A lone tyrosine, one helical turn from an arginine, stands out in the binding site on UPF0438 protein YifE from Litoribrevibacter. The site also takes in two helix ends and the loops that follow them.

The target, possibly one domain of the protein: MDKNSFLSGRTFYDVQHFPNGFSREGVFSIRESELLSDCGHTISQLNSGSVEPQNPDQEKMLEFLQGKRDPETDLERIWSKYQTHLNKQYIAMRTMYTETGSSHQESDSSDF

The starting minibinder, 88 residues long: SSEEVREKAEPIKEIYKDNGYDDELADKFVAAVIDGEPIDEKDVEKIAPSPKFAKNVLTRLEIAGEKGDPEKMISILLSAIIAVEQSQ

This is the structural model for those sequences.
Amino acid sequence: MDKNSFLSGRTFYDVQHFPNGFSREGVFSIRESELLSDCGHTISQLNSGSVEPQNPDQEKMLEFLQGKRDPETDLERIWSKYQTHLNKQYIAMRTMYTETGSSHQESDSSDF
Amino acid sequence: SSEEVREKAEPIKEIYKDNGYDDELADKFVAAVIDGEPIDEKDVEKIAPSPKFAKNVLTRLEIAGEKGDPEKMISILLSAIIAVEQSQ
Repeated sequence: MDKNSFLSGRTFYDVQHFPNGFSREGVFSIRESELLSDCGHTISQLNSGSVEPQNPDQEKMLEFLQGKRDPETDLERIWSKYQTHLNKQYIAMRTMYTETGSSHQESDSSDF
Repeated sequence: SSEEVREKAEPIKEIYKDNGYDDELADKFVAAVIDGEPIDEKDVEKIAPSPKFAKNVLTRLEIAGEKGDPEKMISILLSAIIAVEQSQ
């Protein structure tokens, strides 16, 4: 996978879910954040169907996005991690602490 | 397990309702996840900004359903709502 195959000239950002940027929330490393910022716009457009794949790397990415295979590249794993994070936020909001850390940690001990 | 899937799928109905979607539409997507009910392209078009988006979503849902991966189907349905929100 060549990240140059996914550059769009537009920085990908998500101020609603990552108001301080991708690297400041403890979800992505600096390298992951840069890849997501550089490539995420193109991936989002492929995912929505707004554009057709423009090169072989984008054709392979579309196969992953369509669920035809598991992630195999760093960029595919980063995108999967991004989507998983957003989906968990939505589920957590609706299940009202069903997925909170209370089952992992005694809440009293979390004073530290 | 099927109970974990049901537990994860049930919030989808409230999320769809809060985003202004019809209860019957949300019920159809939940039934597709839990019971494997077929998904109508016209129903997917209701949660999509374009027919091409709807086709891609439907393709992803059908593939996940064929693989027996209901958690993936839930993920796809939530990602569609997020994508519509981001297209605003």

Every structure and every change in binding here comes from prediction, with nothing measured. Each design edits the template, meaning the best binder so far. Target residues are marked as such, and all others belong to the binder.

Q: D18, in helix 1, forms a salt bridge with target R94, and I82, in helix 5, rests against target L86 and Y90. What does D18Q+I82L do?

A: It ranks lower, with no reliable pose. Losing the charge or reshaping the hydrophobic contact could each be responsible.

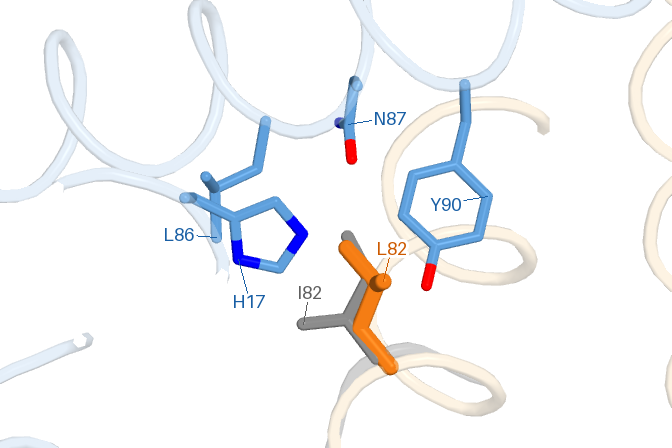
I82L laid onto the template's pose near target L86 and Y90, with the old side chain gray, the new one orange and target residues blue. These views use one predicted model apiece and draw its polar contacts as dashes; the discussion ignores those that don't recur across predictions.

Q: S79 hydrogen-bonds to target Q83, while T59 grazes target Q66 and Q86 grazes target D14 and Y82. How does T59Y+S79N+Q86A fare?

A: It scores below the template. Its placement is too uncertain to show why.

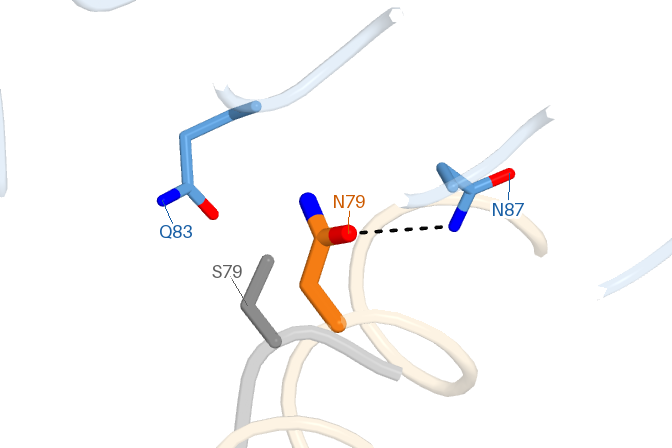
S79N beside target Q83 and N87.

Q: F53, in helix 4, lies against target S48. What if it changes along with T59 and S79, near target Q66 and Q83, in F53Y+T59Y+S79N?

A: This design ranks far higher and becomes the template. The binder shifts: Y53 covers target N47 and S48, N79 hydrogen-bonds to target N87, and N56 reaches the backbone of target Q66. Y59 has no lasting contact. The contrast with the previous design could reflect either gaining Y53 or keeping Q86.

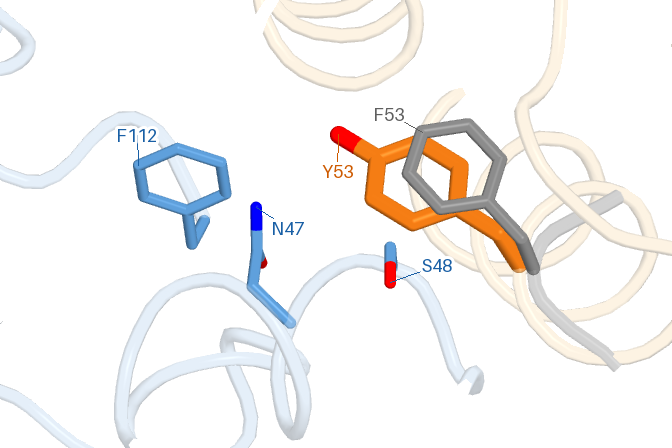
F53Y near target N47 and S48, with the old binder laid onto the new pose.

Q: D18 pairs with target R94, and I63, in helix 4, now has no steady partner. What comes of D18E+I63N?

A: It comes out far behind in the prediction. E18 keeps the salt bridge and N63 bonds to the backbone of target G67, but the pose moves. Lost hydrogen bonds, from N56 to target Q66 and from Q86 to target Q83, may outweigh the gains.

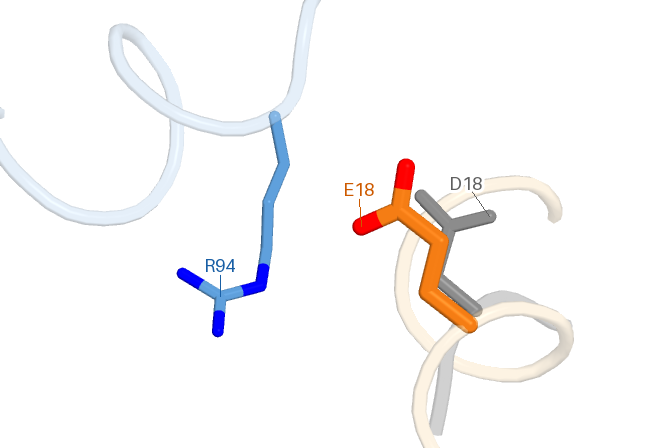
D18E opposite target R94.

Q: E4, in helix 1, makes no lasting contact, while K52, in helix 4, forms a salt bridge with target E52. Where does E4K+K52G land?

A: Far below the template. G52 only brushes target S48 and G49, and the binder shifts. The missing salt bridge is a possible cost, as is the charge reversal at position 4.

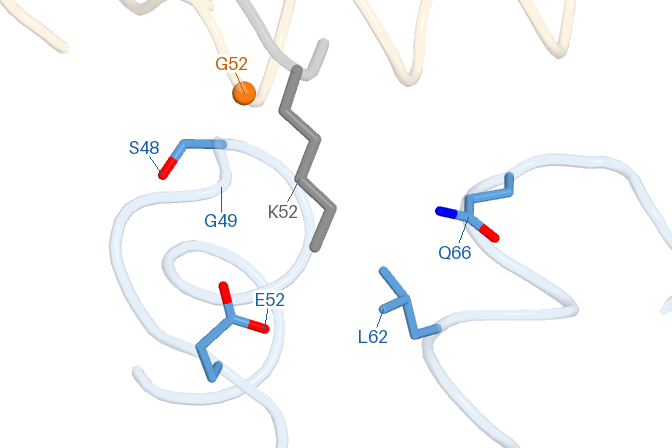
K52G near target S48, G49 and E52.

Q: D18E+K52G+I63N alters the partners of target R94 and E52, plus the unengaged I63. How does this combination rank?

A: It ranks higher and is the new template. E18 holds its salt bridge, and N63 bonds to the backbone of target Q66 while resting on target G67. In the shifted pose, N19 bonds to target Y90, and Y53 and N56 to the backbones of target S48 and L46, respectively.

All three edits appeared in losing designs, so their effects seem to depend on context. Perhaps glycine lets helix 4 settle where N63 is useful.

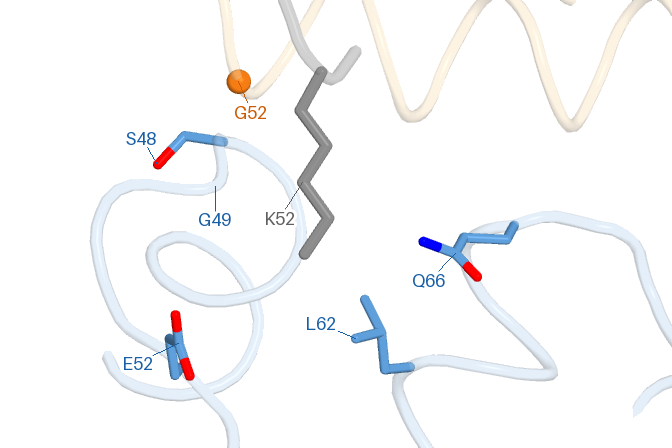
K52G with target S48, G49, E52 and Q66.

Q: R60 lies along target L65 and Q66 and bonds to their backbone, while Q86 contacts target D14 and H17. What happens with R60F+Q86A?

A: It scores above the template and replaces it. F60 packs against target Q66 and G67, keeping the backbone bond to the former, and A86 just skims target Q16. N63 now meets target K68, K67 bonds to the backbone of target G67, and K72 pairs with target D70. The flat ring may seat this loop better, though the two edits are not separated.

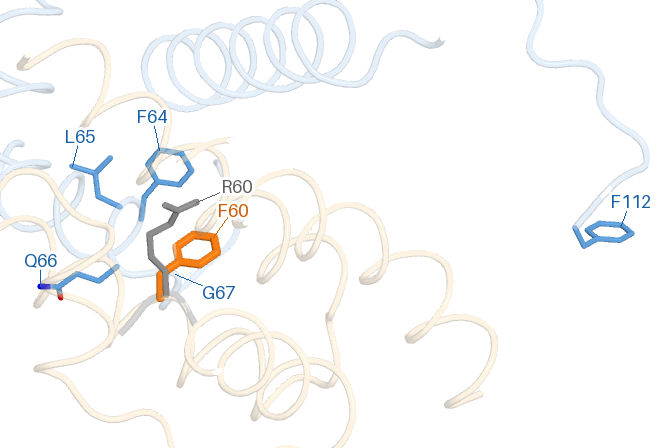
R60F beside target L65, Q66 and G67.

Q: N19 hydrogen-bonds to target Y90, F60 covers target Q66 and G67, and E4 has no steady partner. What about E4K+N19S+F60R?

A: It ranks far lower. S19 hardly reaches target Y90, and R60 returns to target L65 and Q66 as N63 and K67 lose loop contacts. Both regions probably contribute.

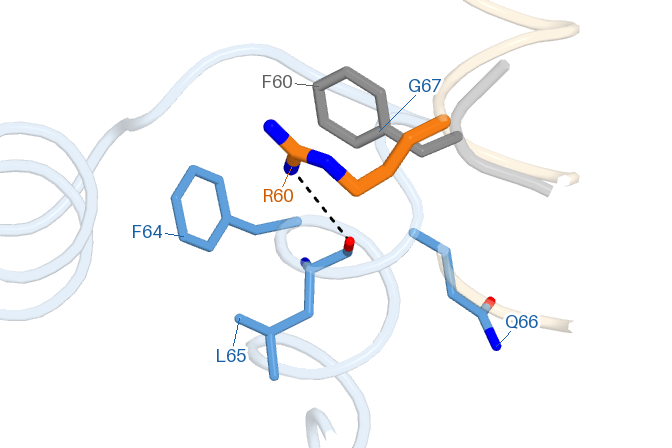
F60R against target F64 through G67.

Q: K8, in helix 1, has no stable contact. How does K8M+F60R, which also replaces the ring on target Q66 and G67, compare?

A: It falls far behind in the prediction. R60 bonds to the backbone of target L65, and K67 replaces K72 opposite target D70, but contacts with target G67 and K68 disappear. The new bond apparently cannot compensate, though K8M may matter too.

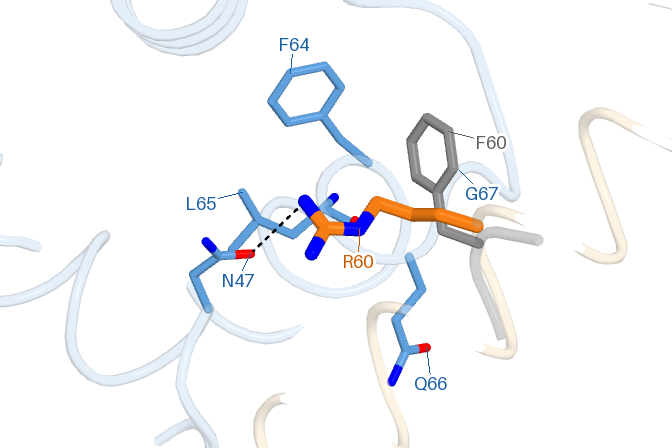
F60R near target N47, L65 and Q66.

Q: E18 pairs with target R94, the loop residue S50 bonds to the backbone of target S48, and F60 sits on target Q66 and G67. What does E18W+S50Y+F60T bring?

A: A score far below the template's, and no dependable pose. Tryptophan cannot form the salt bridge, tyrosine may crowd the loop, and threonine offers less surface, so any could be at fault.

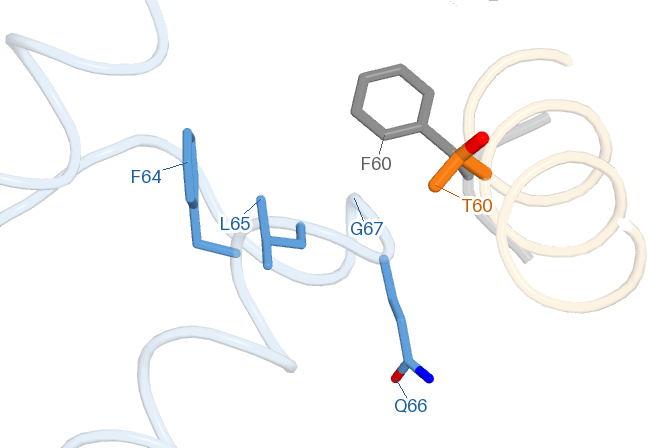
F60T beside target F64 through G67.

Q: E18D+Y53H+F60M changes the residues facing target R94, target N47 and S48, and target Q66 and G67. How does it do?

A: It ranks far lower. D18 retains the salt bridge, H53 bonds to target N47, and M60 lies on target L65 and Q66. However, K67 and K72 lose their bonds to target G67 and D70, suggesting that a flexible hydrophobic chain may not substitute for the ring.

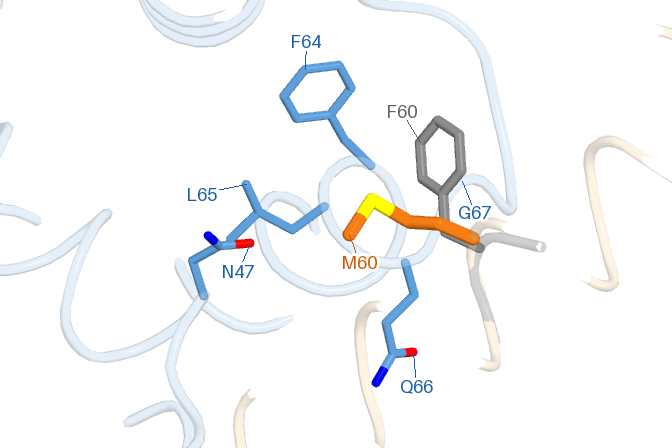
F60M near target L65, Q66 and G67.

Q: K8 lacks a steady partner, and N19 bonds to target Y90. What follows from K8M+N19S?

A: The design comes out far behind, with no trustworthy predicted pose. Serine may be too short for that bond, although K8M cannot be excluded.

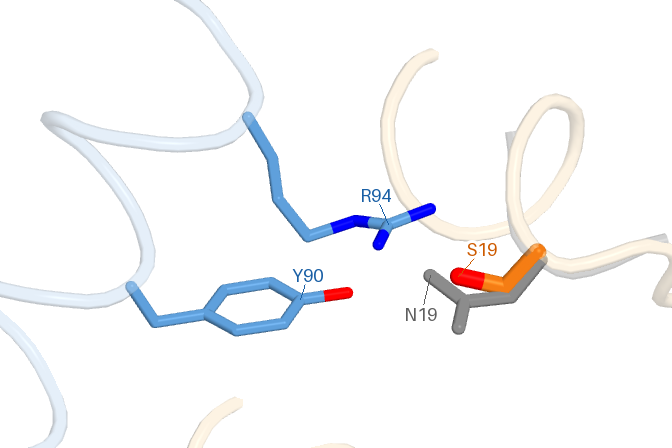
N19S laid onto the template's pose near target Y90 and R94.

Q: Where does E4K+F60R rank, changing the unengaged E4 and the ring over target Q66 and G67?

A: Lower than the template. K4 finds no partner, R60 leans on target L65 and Q66, and contacts with target G67, K68 and D70 vanish. The recurring loop losses point toward position 60.

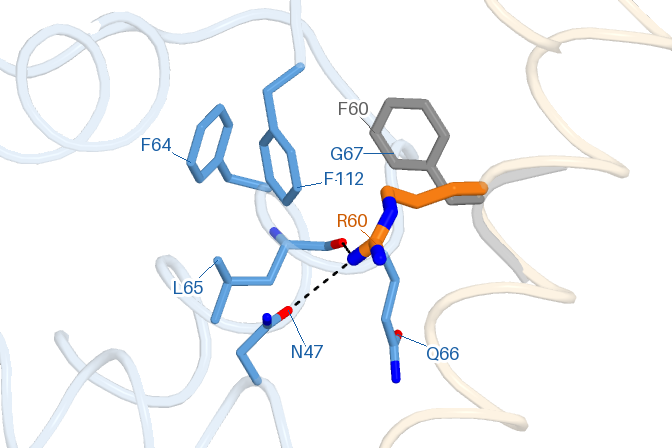
F60R with target N47 and F64 through G67.

Q: Neither K8 nor P11, both in helix 1, touches the target consistently. What is the effect of K8M+P11L?

A: It scores far below the template and cannot be placed reliably. The contacts do not explain this.

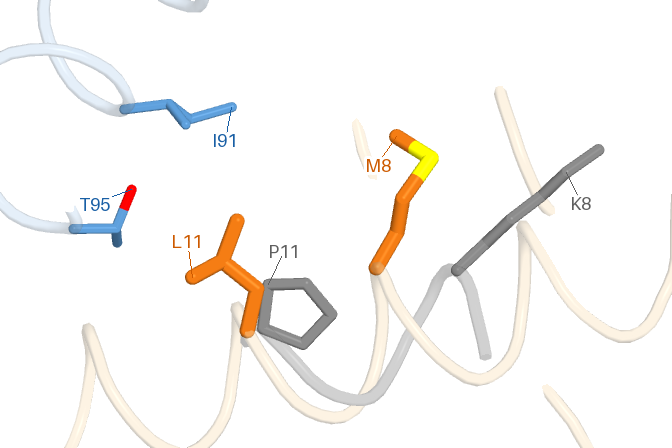
P11L and K8M laid onto the template's pose near target I91 and T95.

Q: Y59 now rests on target Q66, L78 on target N87 and I91, and N79 on target Q83 while bonding to target N87. How does Y59L+L78F+N79Q fare?

A: It ranks far lower, without a convincing pose. Larger side chains may fit poorly between the helices, or the tyrosine's packing may be missed.

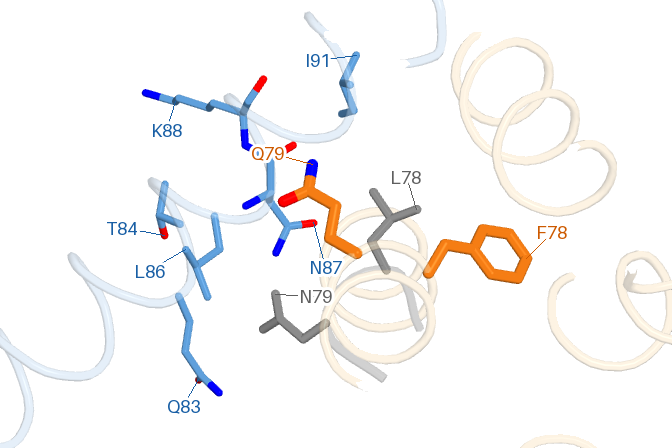
N79Q and L78F laid onto the template's pose near target Q83, N87 and I91.

Q: E18 pairs with target R94, G52 skims target S48 and G49, and Y59 meets target Q66. What does E18I+G52R+Y59F do?

A: The prediction puts it far behind and leaves its pose uncertain. Plausible costs are the lost acid and a bulky arginine where helix 4 approaches the target.

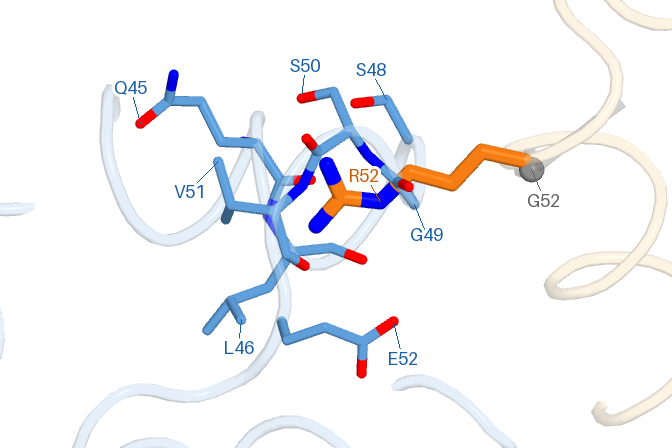
G52R laid onto the template's pose near target S48, G49 and E52.

Q: N63 and K67 bond to the backbone of target Q66 through K68, and E18 to target R94. What about E18Q+N63D+K67G?

A: It scores far below the template, with no settled pose. Aspartate and glycine lack side-chain donors for backbone carbonyls, and glutamine lacks the charge, which may together explain the drop.

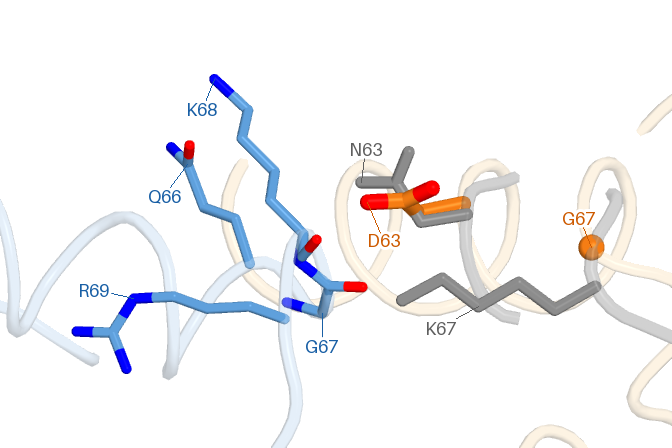
N63D and K67G laid onto the template's pose near target Q66 through R69.

Q: S2 has no lasting contact, N19 bonds to target Y90, and F60 covers target Q66 and G67. How does S2P+N19S+F60R compare?

A: It ranks lower. S19 only grazes target Y90 and R94, and R60 lies on target L65 and Q66. Lost contacts with target G67 and K68 are again a likely factor.

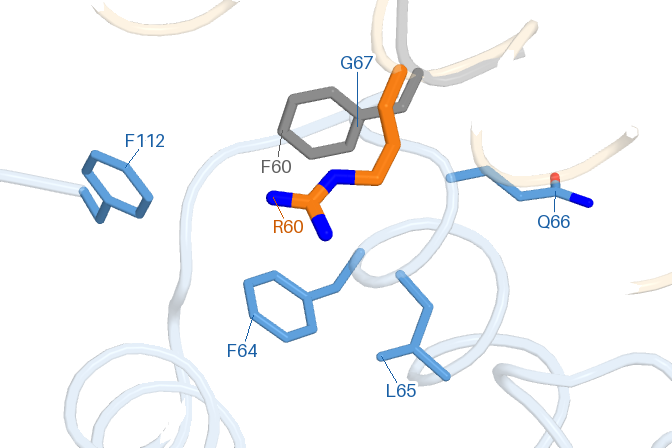
F60R beside target F64 through G67 and F112.

The best design carries D18E+K52G+F53Y+T59Y+R60F+I63N+S79N+Q86A. It ranks far higher than the start, and its interface is predicted with confidence.

Its sequence: SSEEVREKAEPIKEIYKENGYDDELADKFVAAVIDGEPIDEKDVEKIAPSPGYAKNVLYFLENAGEKGDPEKMISILLNAIIAVEASQ

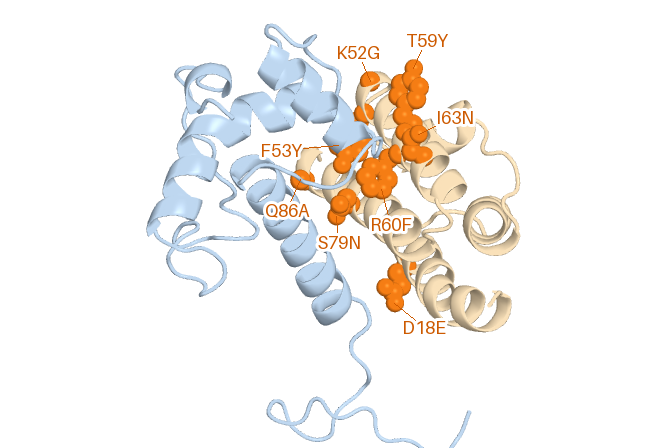
The final complex, with the target pale blue, the binder pale orange and side chains that differ from the start as orange spheres.

The predictions favor a binder that grips this target's exposed backbone with helix 4. That means aromatic Y53 against target N47 and S48, Y59 and F60 around target Q66, and hydrogen-bond donors at 56, 63 and 67, accompanied by a small residue at 52. Nearby, K72 supplies a positive charge for target D70.

Along the target's tyrosine-bearing helix, they favor an acid at 18 for target R94, asparagines at 19 and 79 for target Y90 and N87, and aliphatic packing from I15, L78 and I82.

Designs that remove the acid at 18, shorten N19 or replace F60 all rank lower, making these the changes to avoid. Because edits always come in groups, the evidence is firmer for these combinations than for any single residue.